Sequence edits to a nanobody against a RelE/StbE family toxin

The target is a RelE/StbE family mRNA interferase toxin from a type II toxin-antitoxin system of Pseudomonadota: MKLIWARPSAADRRAIRDYIAQENPAAALALDELFSEKALLLTKHPGIGRPGRIVGTRELVIQRNYILIYRVIGGVVRVLGLVHAARQWPPTP

The starting binder is a nanobody (VHH) of 115 residues: QLQLVESGGGLVQAGGSMRLSCAASDNINLYFEGWHRQAPGKQRELVAKIESGRTDYADSVKGRFTISRDNTKNTVYLQMNSLKVEDTAVYYCAFAGFSFLTVYWGQGTQVTVSS

Computed backbone of the complex, before any changes:
């Protein structure tokens, strides 16, 4: 399977990395590498996530603190977003 | 960078119709899409949105406005019918990632409804 990070999901990664790097640059890098590793794992095991809160998506929890939002269509894993688990998401109507 | 190009705005008489277009430089299936508007002296408000194929509308426009998309052109539309003077505003298309952390905005297009 192919792996694609949608533009806004790549922006999510950068925002998380930059936020953590303010206090701990080494931890920020290690976490970003873990995100990459877990996303790549989905190309071999796309079903390890759970059905997502947004219809038509799946979610992979990473280190209990982050949720990787993805979709699988036509042999492609598309990462659509990445959120901290404590953040209110998706926003209420 | 994602570019959103709005078109179709202008002057229209009350009771008339107008269609706004928002052409995107990326695959629109990777986003949630919506139209917002801002009247003079008012806060920007959601007018219509598409989220995973589901549409939703502000109460003030239900039955008059229709949001739609053309995936082959990467374009989102707002069909506005039975226009009222109160619909006068700058209209913005907005594209959001699935985290809702990042929102991309067009430059806006003026819609003026005269009586």
């Amino acid at each position: 399977m192919k792996l694609i990070w949608a533009r806004p999901s790549a922006a999510d990664r950068r925002a998380i990395r930059d936020y953590i790097a303010q206090e701990n640059p080494a931890a920020a890098l290690a976490l970003d590498e873990l995100f990459s590793e877990k996303a790549l794992l989905l190309t071999k095991h796309p079903g390890i996530g759970r059905p997502g809160r947004i219809v038509g998506t799946r979610e992979l929890v990473i280190q209990r603190n982050y949720i990787l939002i993805y979709r699988v269509i036509g042999g492609v894993v598309r990462v659509l977003g990445l959120v901290h688990a404590a953040r209110q998401w998706p926003p209420t109507p | 960078q994602l570019q959103l190009v709005e078109s179709g705005g202008g002057l229209v008489q009350a009771g008339g119709s107008m269609r706004l277009s928002c052409a995107a430089s990326d695959n629109i299936n990777l986003y949630f899409e919506g139209w917002h508007r801002q009247a003079p002296g008012k806060q920007r408000e959601l007018v219509a949105k598409i989220e995973s194929g589901r549409t939703d509308y502000a109460d003030s426009v239900k039955g008059r406005f229709t949001i739609s998309r053309d995936n082959t052109k990467n374009t989102v539309y707002l069909q506005m019918n039975s226009l009222k003077v109160e619909d006068t505003a700058v209209y913005y298309c907005a594209f959001a990632g699935f985290s809702f952390l990042t929102v991309y905005w067009g430059q806006g297009t003026q819609v003026t409804v005269s009586s």

The site includes a target helix bearing R7, P8 and D12, strands bearing R71 and L80, and loops bearing I54, W89 and P91. At the start, the binder's CDR1 loop meets R7, P8 and R71, CDR2 meets V55, and CDR3 reaches D12, I54, L80, W89 and P91. Numbering runs sequentially along each chain and follows no antibody scheme.

Every structure and binding outcome here comes from computation rather than experiment. Each step edits the parent sequence, meaning the best design so far, and is compared with it.

1. Can you say whether N29E, in CDR1, raises binding? It is predicted to. Both the old and the new residue hydrogen-bond to target R71 through the backbone, so the contacts alone do not explain the gain. A negative charge near that arginine is plausibly favorable. N29E is carried forward.

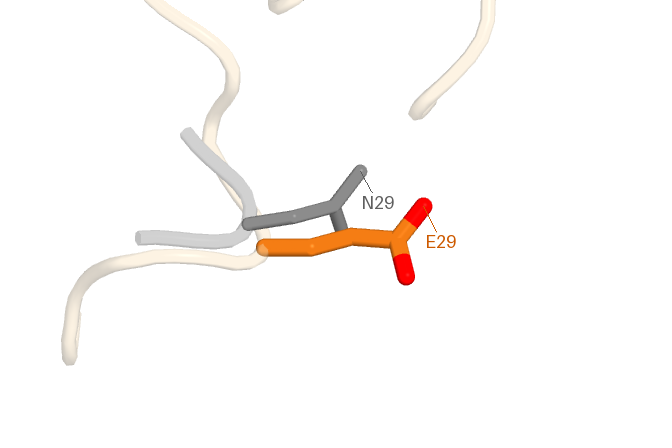
N29E is shown with the old side chain gray and the new one orange; target residues, blue in close-ups, are too distant to appear here. In every panel, a dashed line is a polar contact in that particular model; a bond that most other predictions lack is treated as absent in the text.

2. Is E33M, just after CDR1, a neutral edit for binding? No, it is modelled as beneficial. Neither residue holds a steady target contact, but the binder shifts its pose. Binder E29 gains a salt bridge with target R71, and binder Y31 settles against target L80 and hydrogen-bonds to its backbone. In exchange, binder F32 leaves target I54, and binder F98 loses its contact with T57 and its backbone hydrogen bond to W89. The benefit therefore seems indirect. E33M joins the parent sequence.

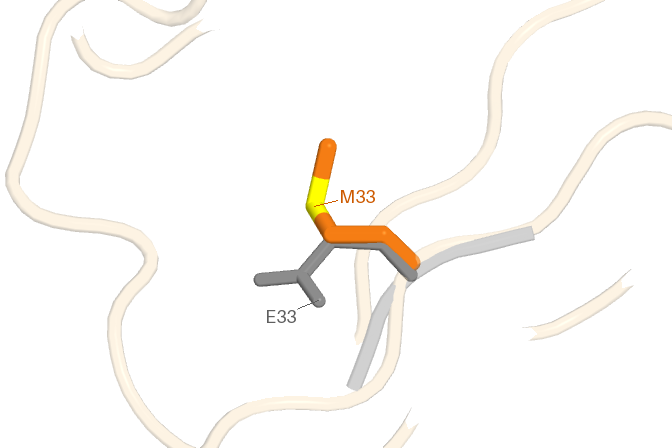
E33M is shown with the old binder laid onto the new pose and no target residue near enough to draw.

3. How would you rate F32A, in CDR1: helps, hurts, or neutral? It hurts predicted binding. F32 has no steady target contact in the parent sequence, whereas alanine rests against target P93. Elsewhere, target R7 trades its salt bridge with binder D26 for hydrogen bonds with S25 and D26, and binder F98 loses target W89. The large ring may help position its neighbors, and F32 stays.

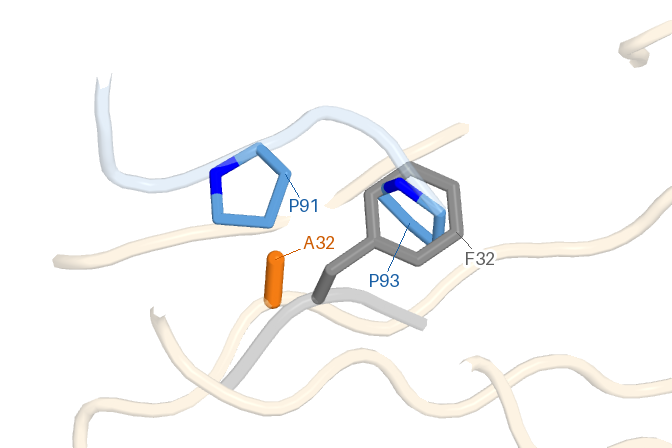
F32A is shown with target P91 and P93.

4. Does Y31F, in CDR1, make the binder less effective? Yes, it is expected to bind less well. Y31 lies against target P8 and L80 and hydrogen-bonds to the L80 backbone. Phenylalanine keeps both packing contacts and adds target A6, but it lacks the hydroxyl and loses the bond. New contacts from binder N27 to target R78 and from L30 to R71 apparently do not compensate. Y31 is retained.

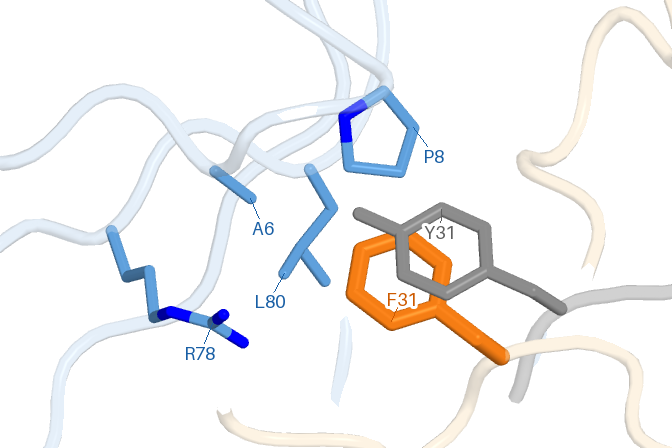
Y31F is shown with target A6, P8, R78 and L80.

5. Would the binder bind better or worse after F98I, in CDR3? Worse, by prediction. F98 sits in a hydrophobic cluster formed by target I54, I69, L80 and W89. Isoleucine keeps the aliphatic partners but loses W89, while binder L30 gains target R71. A smaller side chain that branches near the backbone probably fills this space less well than a ring. The edit is dropped.

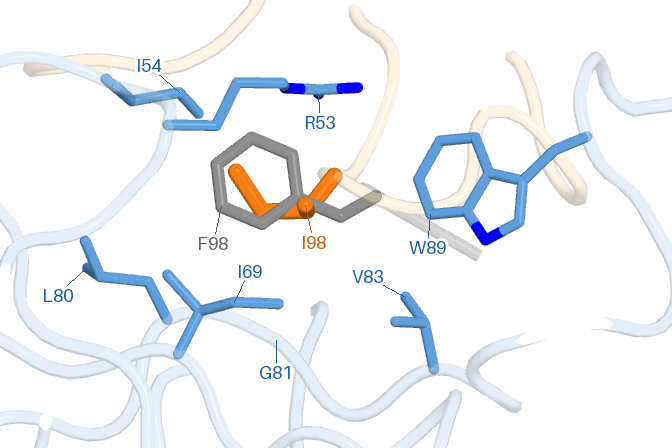
F98I is shown among target residues including I54, I69, L80 and W89.

6. True or false: D26Y in CDR1 together with S99H in CDR3 makes a weaker binder? True, far weaker in the model. In the parent sequence, D26 forms a salt bridge with target R7, and S99 hydrogen-bonds to target D12. With bulky rings at both positions, no reliable bound arrangement emerges. Both edits could disturb the hold on the helix, and this step cannot divide the blame. Neither is kept.

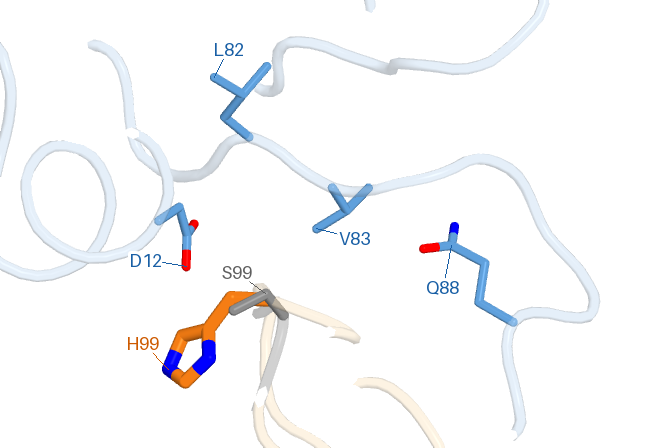
S99H, one edit of the pair, is shown with target D12, L82, V83 and Q88.

7. Would you say that Y104F, at the end of CDR3, raises binding? It doesn't; computed binding falls. Y104 only grazes target A11, and phenylalanine brushes P8 and A11. Binder L2 gains contacts with target R7 and P8, and binder S25 gains a backbone hydrogen bond to R7. These changes do not account for the decline. The parent sequence keeps Y104.

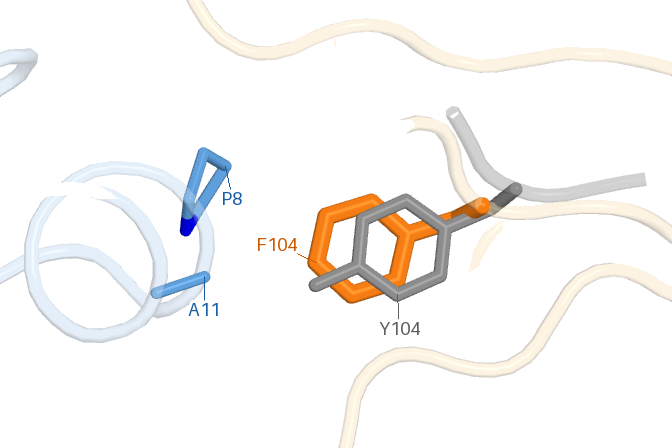
Y104F is shown with target P8 and A11.

8. Is S99H on its own neutral for binding? No, it is predicted to be highly detrimental. Histidine still touches target D12 but loses the hydrogen bond that serine makes. New contacts from binder Q1 and L30 do not rescue it. A small hydroxyl side chain seems to suit this carboxylate, and this edit alone could explain the drop in step 6. S99 stays.

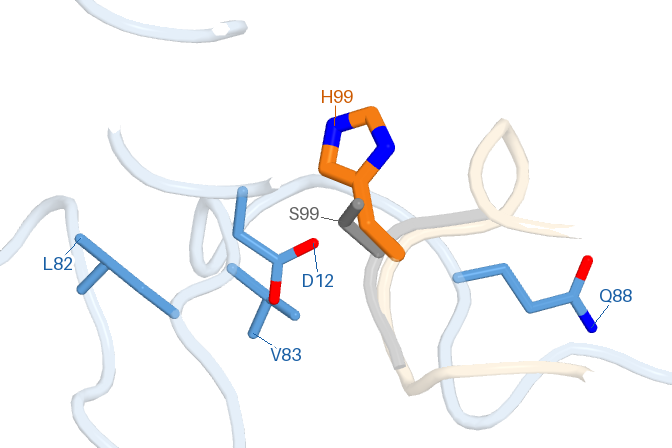
S99H is shown with target D12, L82, V83 and Q88.

9. Does the CDR3 pair F98N and S99R help, hurt, or make no difference? It hurts predicted binding greatly. The binder can no longer be placed on the target with confidence, so there are no new contacts to inspect. Asparagine is likely too polar for the cluster around target L80, and arginine may be too long beside target D12 despite its complementary charge. Their effects cannot be separated, and both are discarded.

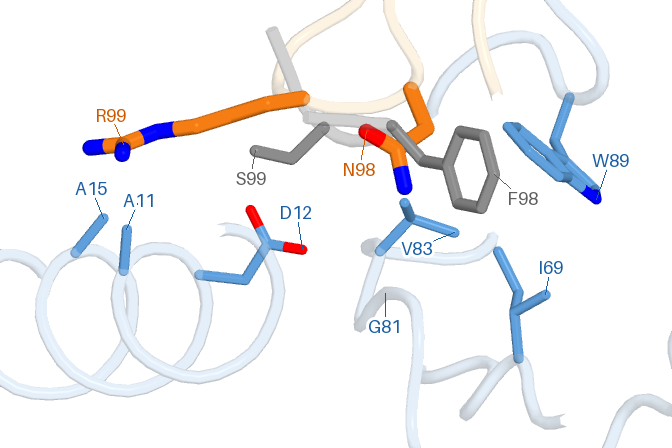
F98N and S99R are shown with target residues including D12, I69, V83 and W89.

10. Does Y31Q render the binder less effective? Yes, its modelled binding is far poorer, and its position on the target becomes uncertain. Glutamine can form hydrogen bonds, but it has no ring to lay against target P8 and L80. Polarity alone appears insufficient here, and the parent sequence is unchanged.

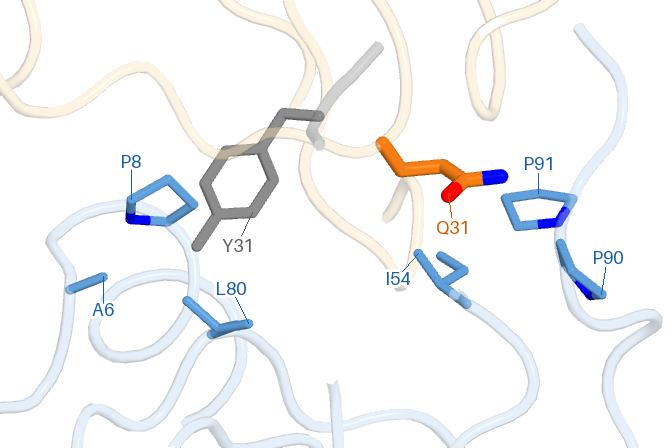
Y31Q is shown with target residues including A6, P8, I54 and L80.

11. Would binding be better or worse after L101H, in CDR3? Worse, according to the prediction. Leucine leans on A15 in the target helix. Histidine keeps that contact and adds a hydrogen bond to target R87, so an extra bond is no guarantee of improvement. The cost of partly burying a polar ring against alanine may outweigh it. The edit is set aside.

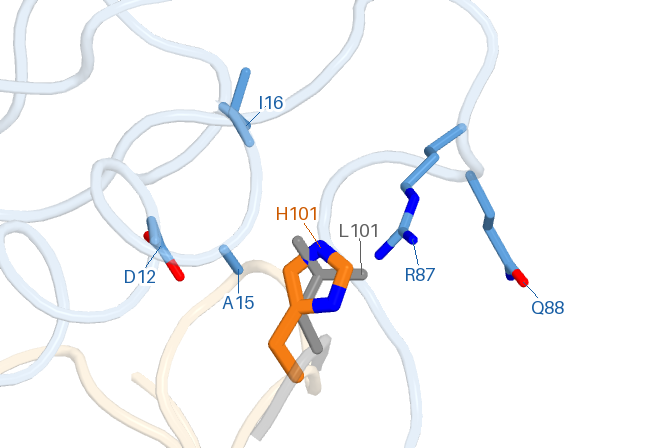
L101H is shown with target D12, A15, I16, R87 and Q88.

12. True or false: Y31M weakens binding? True, and the computed loss is large. No dependable pose is found. Methionine is hydrophobic, but it offers neither the flat ring that meets target P8 and L80 nor a hydroxyl for the L80 backbone. The milder loss with phenylalanine suggests that ring and hydroxyl both contribute. Y31 remains.

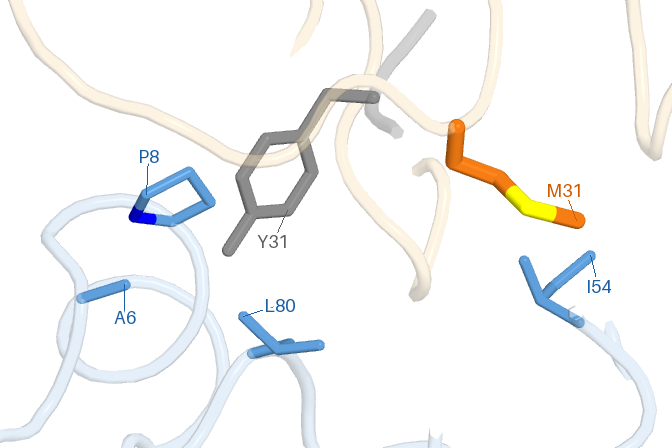
Y31M is shown with target A6, P8, I54 and L80.

13. Can you say whether F98L with F100Y, both in CDR3, raises binding? It doesn't; predicted binding is about level. L98 keeps target I69, L80 and W89, losing I54 and gaining G81. Y100 rests on target P91 as phenylalanine does. Leucine may fit the cluster better than isoleucine, although the paired edit leaves that uncertain. Neither is carried forward.

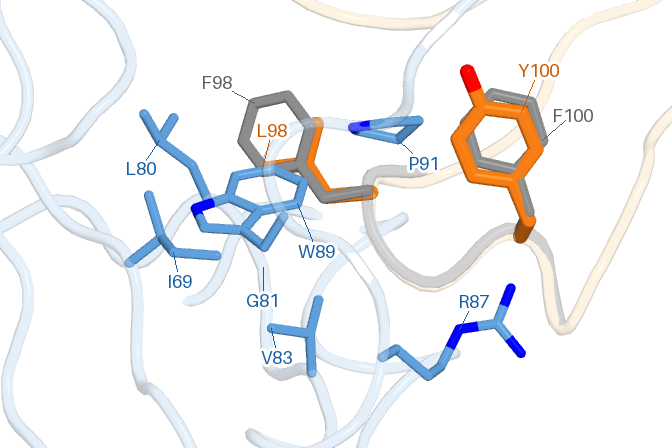
F98L and F100Y are shown with target residues including I69, L80, G81, W89 and P91.

14. Is S52G in CDR2 combined with L101V in CDR3 neutral for binding? No, the pair is expected to be beneficial. S52 sits against target I54, which glycine only skims. Valine keeps target A15 and adds A11, while binder D26 stops packing against target R7. A compact nonpolar side chain may suit the helix's alanines, and glycine may let CDR2 relax, but neither edit can be credited alone. Both enter the parent sequence.

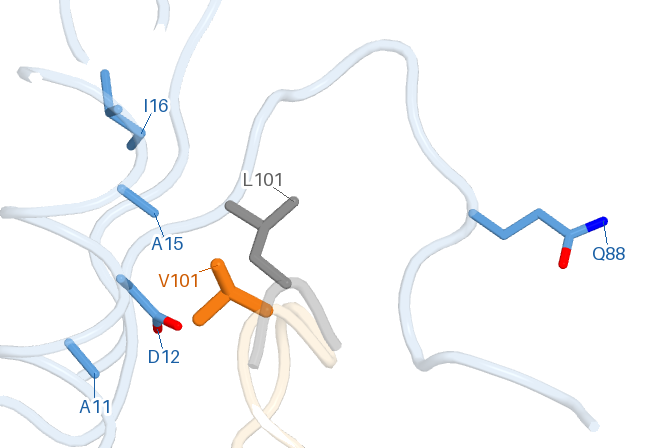
L101V, one edit of the pair, is shown with target A11, D12, A15, I16 and Q88.

15. How does S99H rate in this new parent sequence: helps, hurts, or neutral? It hurts modelled binding severely. Serine still hydrogen-bonds to target D12, and with histidine the binder has no trustworthy placement. Shortening nearby binder residue 101 apparently does not make histidine acceptable, so S99 is kept.

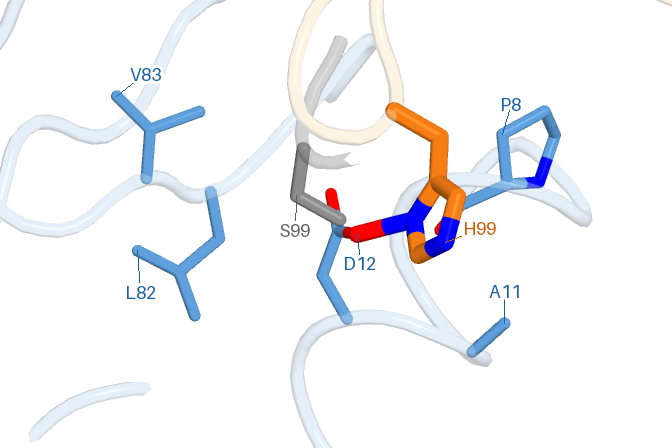
S99H is shown with target P8, A11, D12, L82 and V83.

16. Does F100G, in CDR3, leave the binder less effective? No, it is predicted to bind more effectively. Glycine gives up most of the ring's contact with target P91, and binder L30 moves from target I54 to R71. Binder F32 now meets target T92, and framework H36 hydrogen-bonds to the backbone of target P93. Removing the ring may let the target's C-terminal tail settle against the binder. F100G is carried forward.

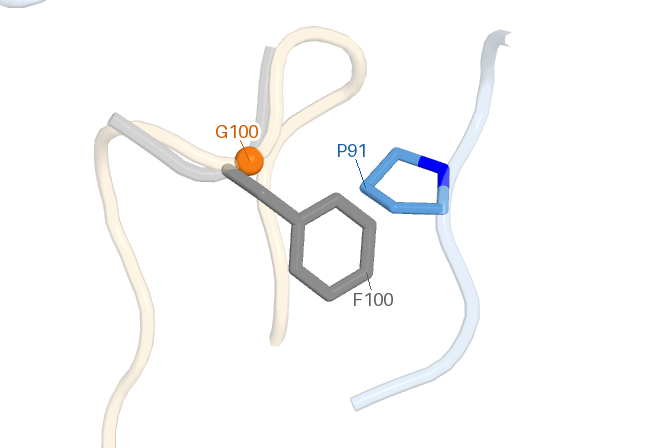
F100G is shown with target P91.

17. With G100 in place, would the binder bind better or worse after F98I? Far worse, in the model. Isoleucine touches the same target residues as phenylalanine: I54, I69, L80 and W89. The differences lie along the target's tail, where binder H36 loses its bond to P93, binder E51 loses P90, and binder F32 slips from T92 to P90 and P91. The shape of residue 98 may thus help seat the tail. F98 stays.

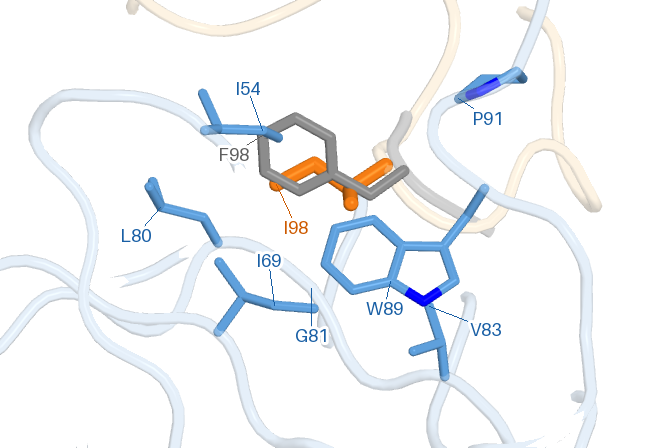
F98I is shown with target residues including I54, I69, L80, W89 and P91.

The best design overall carries N29E, E33M, S52G, F100G and L101V, and is predicted to bind far better than the start: QLQLVESGGGLVQAGGSMRLSCAASDNIELYFMGWHRQAPGKQRELVAKIEGGRTDYADSVKGRFTISRDNTKNTVYLQMNSLKVEDTAVYYCAFAGFSGVTVYWGQGTQVTVSS

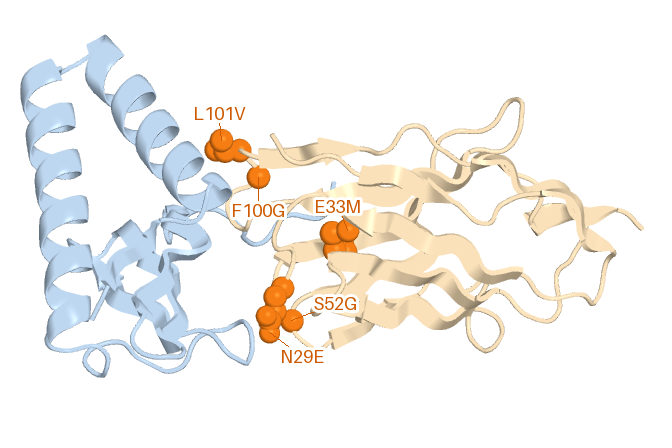
The final complex is shown with the target pale blue, the binder pale orange, and side chains that differ from the start as orange spheres.

The predictions favor an interface carried by binder positions 31, 98 and 99. Position 31 does best as tyrosine, with a ring for target P8 and L80 and a hydroxyl for the L80 backbone. Position 98 favors phenylalanine among target I54, I69, L80 and W89, with leucine a possible substitute. Position 99 favors a small serine that hydrogen-bonds to target D12.

Around this core, the favored binder has E29 paired with target R71, methionine at 33, and V101 against target A11 and A15, tested only alongside G52. Glycine at 100 appears to leave room for the target's tail to meet binder F32 and H36. The predictions argue against removing the ring at binder position 31 or 32, removing the hydroxyl at 31 or 104, and placing isoleucine at 98, a bulky residue at 99 or histidine at 101.